# Supplementary Note: Serial Mutation of a Nanobody Against a Bacterial Response Regulatory Domain

## Target surface and starting design

The nanobody covers a mixed surface on its target, a response regulatory domain-containing protein from bacteria: helices supply greasy and charged side chains, while neighbouring strands and loops add exposed backbone. Domains of this family typically act as phosphorylation-controlled switches in bacterial signalling.

All structures and outcomes here are computed; the changes in binding are predictions, not measurements.

Target sequence: MYRILIVDDNFENRQLLAEILREIAECDFAANGLEAVNAYNLSIKKNPYNLILLDIEMPGINGLEILKKIRESEKTAGIRLGEGVPIIIVTAYEKRFLEAFNYGCDDYVLKPIDPDILVKKIEQKMRI

Starting nanobody sequence: QVQLVESGGGSVQAGGSLRLSCAASGYNFRILMAGWFRQAPGKEREGVAALDVGDGTTYYADSVKGRFTVSLDNAKNTVYLQMNSLKPEDTALYYCAALASVRGRGTYGGWAAYWGQGTQVTVSA

The predicted pose of the binder on its target:
């Protein structure tokens, strides 16, 4: 079973994603940027996440800033370029496409979610 | 699903021009956004140019504004990057990417990114 962090402020979205992934992953949740960064930082010391699903449209912090903070933490911890945790953006907004990759995401999926496409992309990013 | 194939890369002298093409193929698909990214050895990947297919809006990195033009031929499902006034710092592997969906059960759903394998651009001084 993979470990996946789901970052989305909406309870129903988090539950939908967890349901889609129930047979391949154990999911942890973060409802905001602080929770996401804390969960990530705790995970790298004990049991790292295999992947993060990140909604970039959350109140209080731009999800692209969460992405940037995670990549900065990896750099500080000595993780080499391209070896950081896979991050797939899951969002309703298509116009952040270029920007998300500049901030270091690995893939991009628009809502509403197609479960088969999401699972395929997650499996493509999993390198265990 | 959707396959992207880049072409048009090569070697050119500084000040020269190249036109990259990205042909999208697949069964019953639509493109929402298309763009070009580049990565030089030892550097992070950077977004170069993008096009919103719906409203025609274009986006460019500051480093390429006024020199590069992104466009789309809808009839051919082909995205172009016209690169003029090339500089040695434009040397990189250039990738095409698209946010696209394949029609299933009568509707388009599952919009996601698809990537090409890249085409090399080398600009000599």
């Amino acid at each position: 079973m993979y470990r996946i962090l789901i970052v989305d402020d909406n309870f129903e979205n988090r539950q939908l994603l967890a349901e889609i992934l129930r047979e391949i992953a154990e999911c942890d949740f973060a409802a905001n940027g602080l929770e996401a960064v804390n969960a990530y930082n705790l995970s790298i010391k004990k049991n790292p996440y295999n992947l993060i699903l990140l909604d970039i449209e959350m109140p209080g912090i731009n999800g692209l800033e969460i992405l940037k903070k995670i990549r900065e933490s990896e750099k500080t911890a000595g993780i080499r370029l391209g070896e950081g945790v896979p991050i797939i953006i899951v969002t309703a907004y298509e116009k952040r496409f270029l920007e998300a990759f500049n901030y270091g995401c690995d893939d991009y999926v628009l809502k509403p979610i197609d479960p088969d496409i999401l699972v395929k992309k997650i499996e493509q990013k999993m390198r265990i | 699903q959707v396959q992207l194939v880049e072409s048009g890369g090569g070697s050119v002298q500084a000040g020269g021009s190249l036109r990259l093409s990205c042909a999208a193929s697949g069964y019953n698909f639509r493109i929402l956004m298309a763009g070009w990214f580049r990565q030089a050895p030892g550097k992070e990947r950077e977004g170069v140019a993008a096009l919103d297919v719906g409203d025609g809006t274009t986006y460019y990195a500051d480093s390429v504004k006024g020199r590069f033009t992104v466009s789309l031929d809808n009839a051919k499902n082909t995205v172009y990057l016209q690169m003029n006034s090339l500089k040695p710092e434009d040397t990189a592997l250039y990738y095409c990417a698209a946010l696209a969906s394949v029609r299933g059960r009568g509707t388009y759903g599952g919009w996601a990114a698809y990537w090409g394998q890249g085409t090399q651009v080398t600009v000599s001084a």

Residues are numbered sequentially along each chain as shown. On the target, the site centres on E94, K95, F97, L98 and F101 in helices, the strand residues D107 to L110, and nearby K121. In the starting model, CDR1 and CDR2 of the binder lay over E94, K95 and L98, CDR3 ran along the strand, and framework residues F37, R45 and W115 packed on F101. Each variant below was compared with the template, meaning the best design up to that point.

## D52M, A98V and G110Y

D52, in CDR2, formed a salt bridge with target K95 but also sat near the like-charged E94. In CDR3, A98 lightly contacted target F97, and G110 lay near P112, D114 and I117. The triple variant was predicted to be strongly deleterious, and the template was kept. No reliable placement was obtained, so new contacts cannot be described. One possible reason is crowding by the large tyrosine ring where glycine had been.

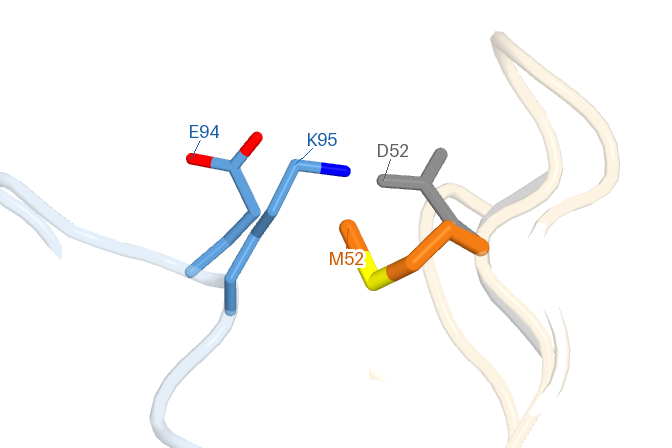
D52M laid onto the template's pose, with the old side chain gray, the new one orange and target E94 and K95 blue. Each close-up shows one of several predicted models, with close polar atoms joined by dashes; the discussion ignores those that don't recur across predictions.

## Y59F, A97L and A112L

Y59 in CDR2 made slight contact with target K95 and L98. The two CDR3 alanines were more engaged, A97 against F97 and A112 against V109 and K121. Together the mutations were expected to hurt binding badly, and the template stood. The model did not settle on a dependable pose. Added bulk at the two alanines may have been poorly accommodated, though the variant does not separate them from Y59F.

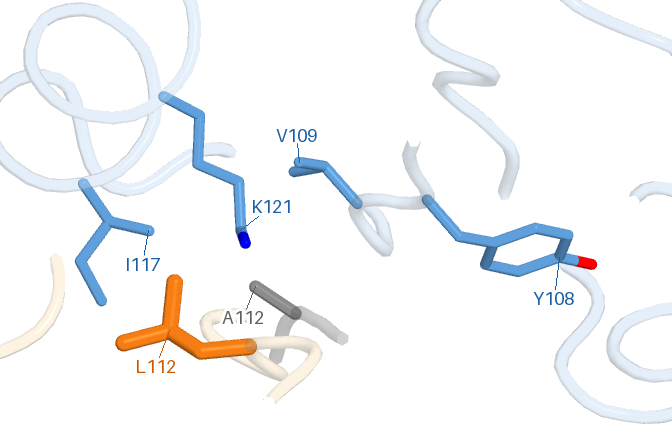
A112L laid onto the template's pose, with target Y108, V109, I117 and K121.

## A50L and W111E

A50 of CDR2 packed against target L98. W111 of CDR3 packed on target L110 and paired with it backbone to backbone. This double variant was predicted to be deleterious, so the template did not change. Its binding pose was too uncertain to read. Glutamate probably suits the spot poorly, since it puts a charge where an aromatic ring had met a leucine.

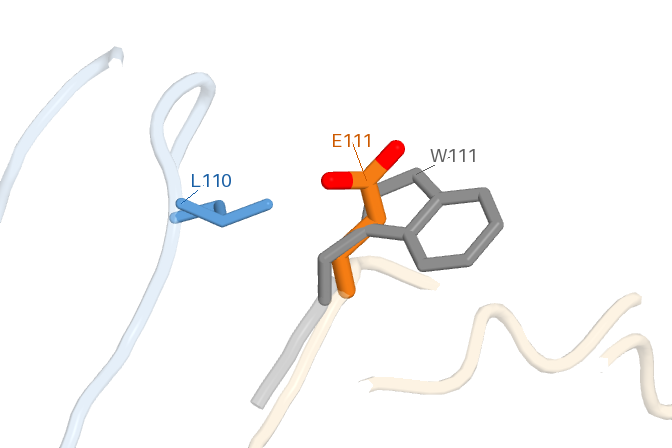
W111E laid onto the template's pose, with target L110.

## L32I and A97R

L32 in CDR1 packed on target E94, and A97 in CDR3 on target F97. The pair was expected to hurt, and the template was retained. Again the modelled contacts were not trustworthy. Arginine is much larger than alanine and charged, which may be a poor match for the phenylalanine it would face.

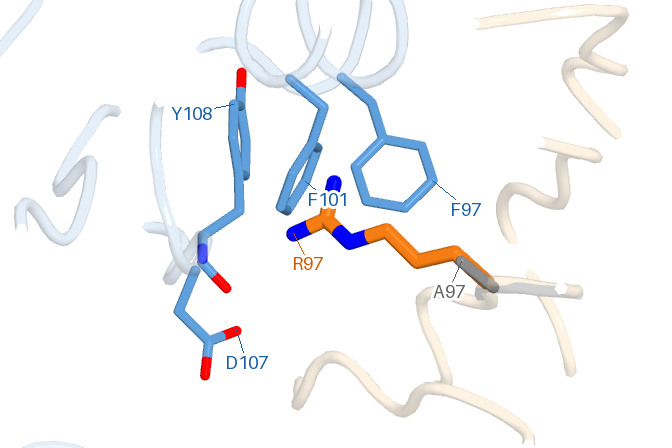
A97R laid onto the template's pose, with target F97, F101, D107 and Y108.

## A50S, T57S and A113V

A50 packed on target L98, while T57, also in CDR2, had no steady contact. A113 in CDR3 packed on target Y108, and its backbone hydrogen-bonded to Y108 and K121. The triple variant was predicted to be beneficial and became the new template. S50 still packed on L98, and S57 gained a hydrogen bond to K95. V113 reached F97 and F101 as well as Y108; its backbone bond to K121 remained, but the one to Y108 was no longer seen. Elsewhere, binder Y59 now packed on L98 and L99 on L110. Valine's larger hydrophobic side chain may account for the wider contact at position 113, although the gain belongs to the set.

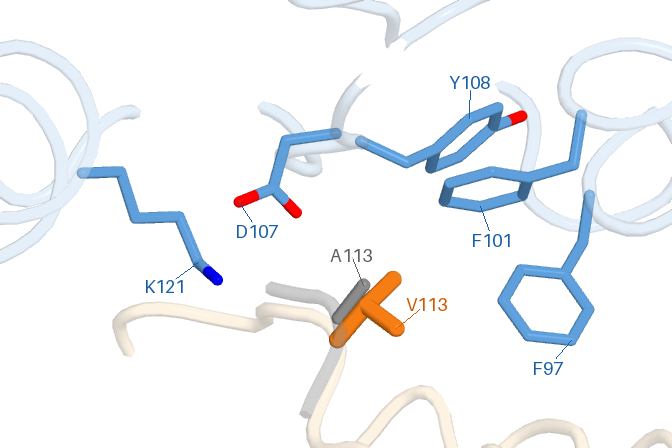
A113V, with target F97, F101, D107, Y108 and K121.

## A34M and W111F

A34 in CDR1 grazed target F97, and W111 kept its packing and backbone pairing with L110. This variant, too, was expected to help, and both mutations were carried forward. The contacts hardly differed: M34 still only grazed F97, and F111 preserved both interactions with L110. They therefore do not explain the improvement, but they do suggest that a smaller aromatic ring can fill the role of tryptophan here.

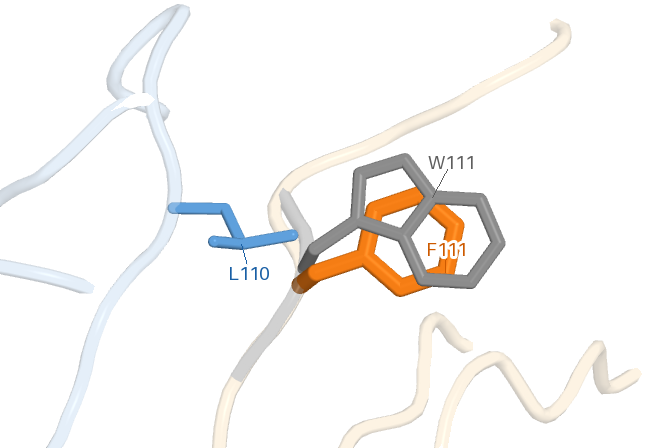
W111F, with target L110.

## M33E and G110D

M33 in CDR1 packed on target E94 and F97, and G110 lay close to D114 and I117. The double variant was predicted to be strongly deleterious and was not adopted. No confident arrangement emerged. Both mutations introduce a negative charge near a target acid, E94 or D114, so repulsion is a plausible cause.

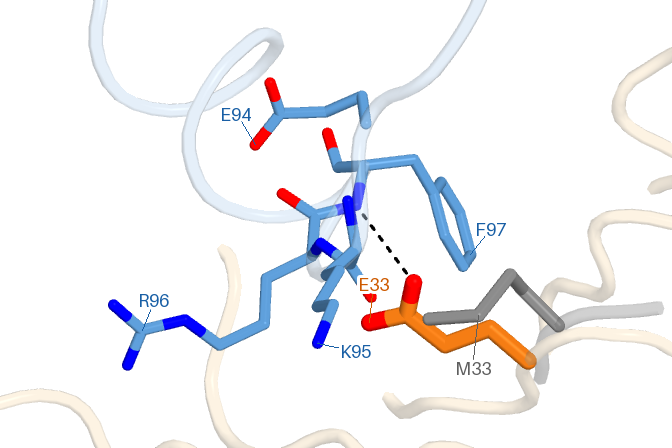
M33E, with target E94, K95, R96 and F97.

## L99D, G109F and G110R

L99 was a hub of CDR3, packing on target E94, F97, Y108 and L110. G109 lightly touched D114, and G110 touched D114 and I117. The combination was expected to hurt severely, leaving the template in place. Its pose could not be relied upon. Placing a charged aspartate where leucine had met several hydrophobic side chains is a likely contributor, but the glycine replacements may also matter.

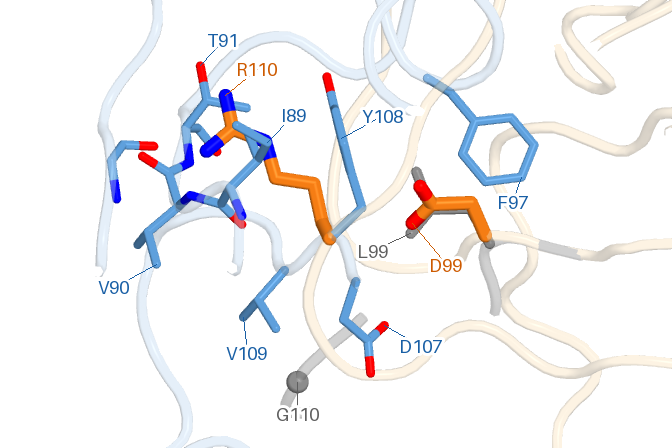
L99D and G110R laid onto the template's pose, with target L54, I89, V90, T91, F97, D107, Y108 and V109.

## D55S, L99Q and F111Y

D55 in CDR2 held a salt bridge with target K95. L99 made the broad contacts just described, and F111 packed on and paired with L110. Predicted binding fell sharply, and the template was kept. The new interface was not resolved with confidence. Serine cannot replace the charge of D55, and glutamine is more polar than leucine; either change could have contributed.

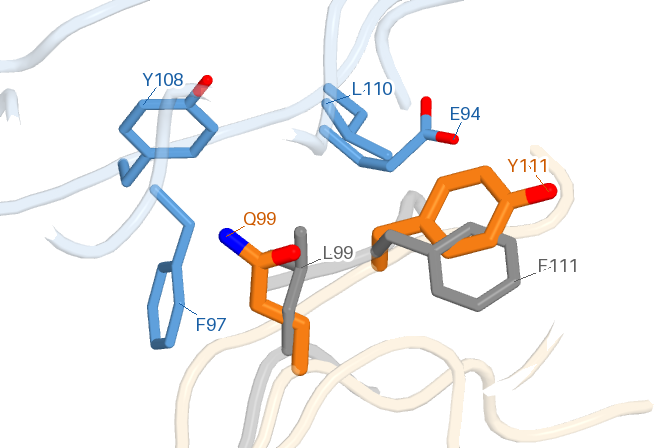
F111Y and L99Q laid onto the template's pose, with target E94, F97, Y108 and L110.

## D55L and A112F

D55 again supplied the salt bridge to target K95, while A112 lightly touched Y108, I117 and K121. The pair was predicted to be strongly deleterious and was set aside. The model offered no dependable contacts. Leucine removes the charge that paired with K95, and phenylalanine adds much bulk at a small residue; the two effects cannot be separated.

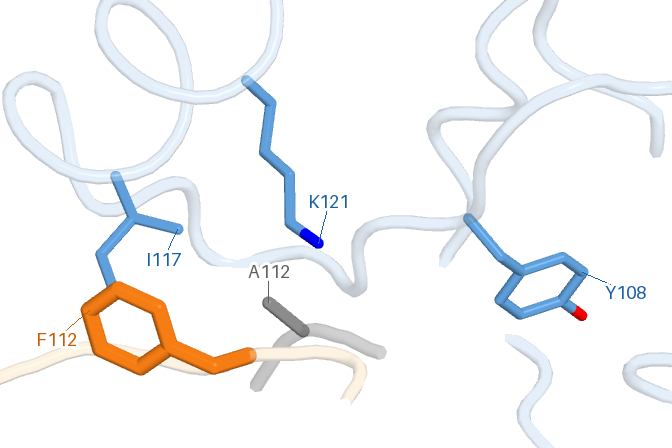
A112F laid onto the template's pose, with target Y108, I117 and K121.

## G35L and L99M

G35 in CDR1 lay beside target F97, and L99 still packed on E94, F97, Y108 and L110. A large loss was predicted, and neither mutation was retained. The placement was too doubtful to interpret. Because methionine is also hydrophobic, polarity cannot explain this result; the bulk added at G35 is one possibility.

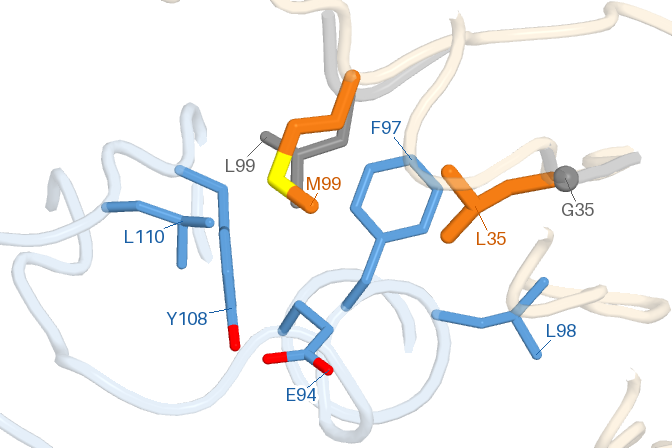
L99M and G35L laid onto the template's pose, with target E94, F97, L98, Y108 and L110.

## F29I and D52H

F29 in CDR1 had no steady contact with the target. D52 still combined a salt bridge to K95 with an unfavourable closeness to E94. The double variant was predicted to be beneficial and became the template. I29 remained without steady contact, whereas H52 hydrogen-bonded to E94 and packed on both E94 and K95. M33 also came to pack on K95, while S57 lost its hydrogen bond there. Relief of the like-charge clash with E94 may explain the benefit, even at the cost of a salt bridge.

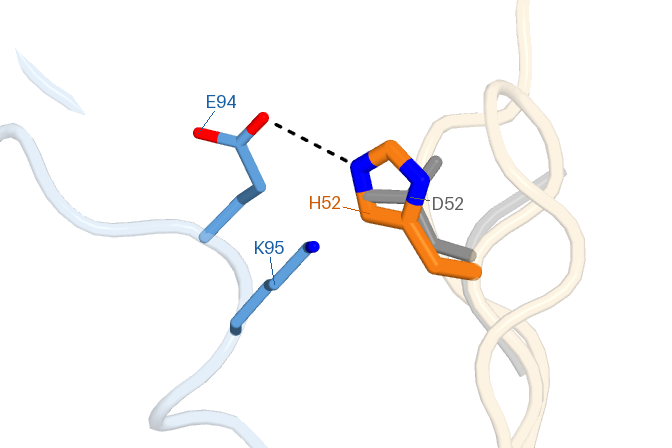
D52H, with target E94 and K95.

## Y59T and Y108W

Binder Y59 packed on target L98, and binder Y108, in CDR3, packed on target P112. This variant was predicted to be neutral, so the template stayed as it was. T59 kept the contact with L98, but W108 had no steady partner, and the backbone pairing between V113 and target Y108 disappeared. The contacts alone would suggest a loss, and do not explain why little changed.

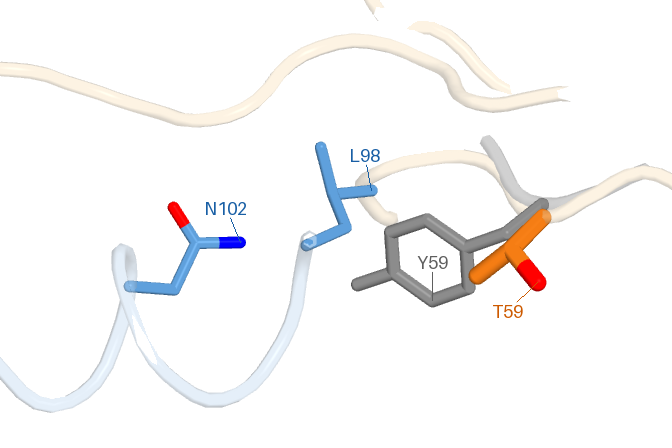
Y59T, with target L98 and N102.

## S50I and Y59R

S50 and Y59, neighbours at the interface, both packed on target L98. Their joint replacement was expected to hurt strongly, and the template was kept. No credible pose was available. Bulk at position 50 and a charge at position 59 may both sit poorly against this leucine.

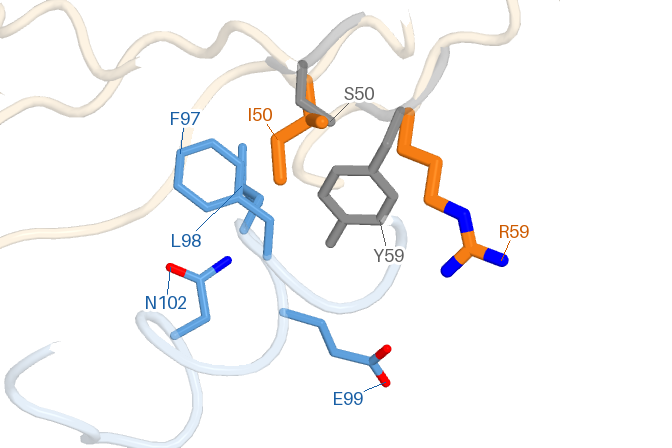
Y59R and S50I laid onto the template's pose, with target F97, L98, E99 and N102.

## M33Q, S50P and Y108R

M33 packed on target E94, K95 and F97, S50 on L98, and binder Y108 on P112. The triple variant was predicted to be strongly deleterious and was not carried forward. Its contacts could not be assigned reliably. Exchanging hydrophobic methionine for polar glutamine may have weakened the packing, but three contacting residues changed at once.

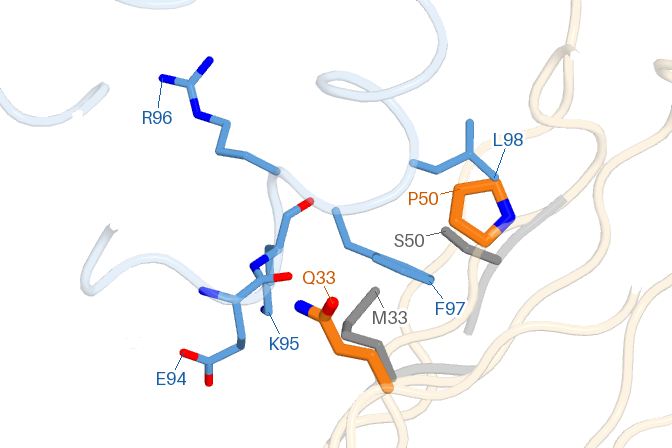
M33Q and S50P laid onto the template's pose, with target E94, K95, R96, F97 and L98.

## S57F, L99V and G109R

S57 made slight contact with target K95, and G109 with P112. L99 packed on E94, Y108 and L110. The variant was predicted to be deleterious, and the template remained unchanged. Here the new contacts were visible: F57 packed on K95, R109 formed salt bridges with D114 and D116, and V99 packed on F97 and L110 but lost E94 and Y108. Valine's smaller size may explain the lost contacts, yet the gains elsewhere leave the overall result only partly explained.

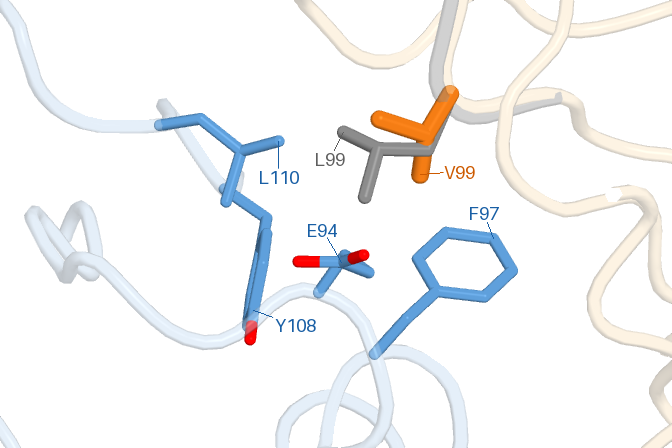
L99V, with target E94, F97, Y108 and L110.

## Final design

The best design overall was the template formed with F29I and D52H, which also carried A34M, A50S, T57S, W111F and A113V. It was predicted to bind far better than the starting nanobody, with moderate confidence in its modelled interface.

Final nanobody sequence: QVQLVESGGGSVQAGGSLRLSCAASGYNIRILMMGWFRQAPGKEREGVASLHVGDGSTYYADSVKGRFTVSLDNAKNTVYLQMNSLKPEDTALYYCAALASVRGRGTYGGFAVYWGQGTQVTVSA

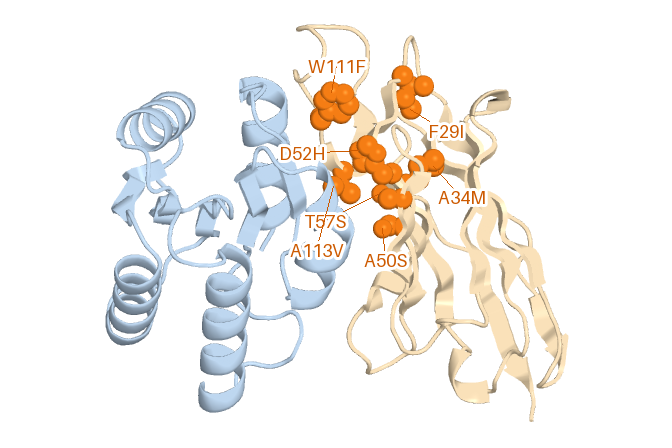
The whole final complex, with the target pale blue, the binder pale orange and the side chains that differ from the start shown as orange spheres.

## What this target wants from a binder

Every variant combined mutations, so these lessons describe what the predictions favor, not isolated effects.

Over the target's E94 and K95, they favor H52, which can engage both residues, together with an acid at D55 to pair with K95. Position 33 appears to want a hydrophobic side chain: glutamate and glutamine both appeared in strongly deleterious variants. Near L98, a small residue at position 50 looks best, since serine came with a gain and leucine, isoleucine and proline all came with losses.

In CDR3, L99 seems worth keeping. Aspartate, glutamine, methionine and valine each accompanied a loss, though never alone. An aromatic residue suits position 111 against L110, with phenylalanine and tryptophan both modelled well there; tyrosine remains unresolved. Valine at 113 offers hydrophobic contact with F97, F101 and Y108. The framework contacts of F37, R45 and W115 with F101 were never varied, so keeping them is the cautious choice.

The predictions advise against bulk at A97, A112, G109 and G110, and against new negative charge beside E94 or D114. An added salt bridge is not enough by itself: R109 gained two, yet its variant was still expected to bind less well.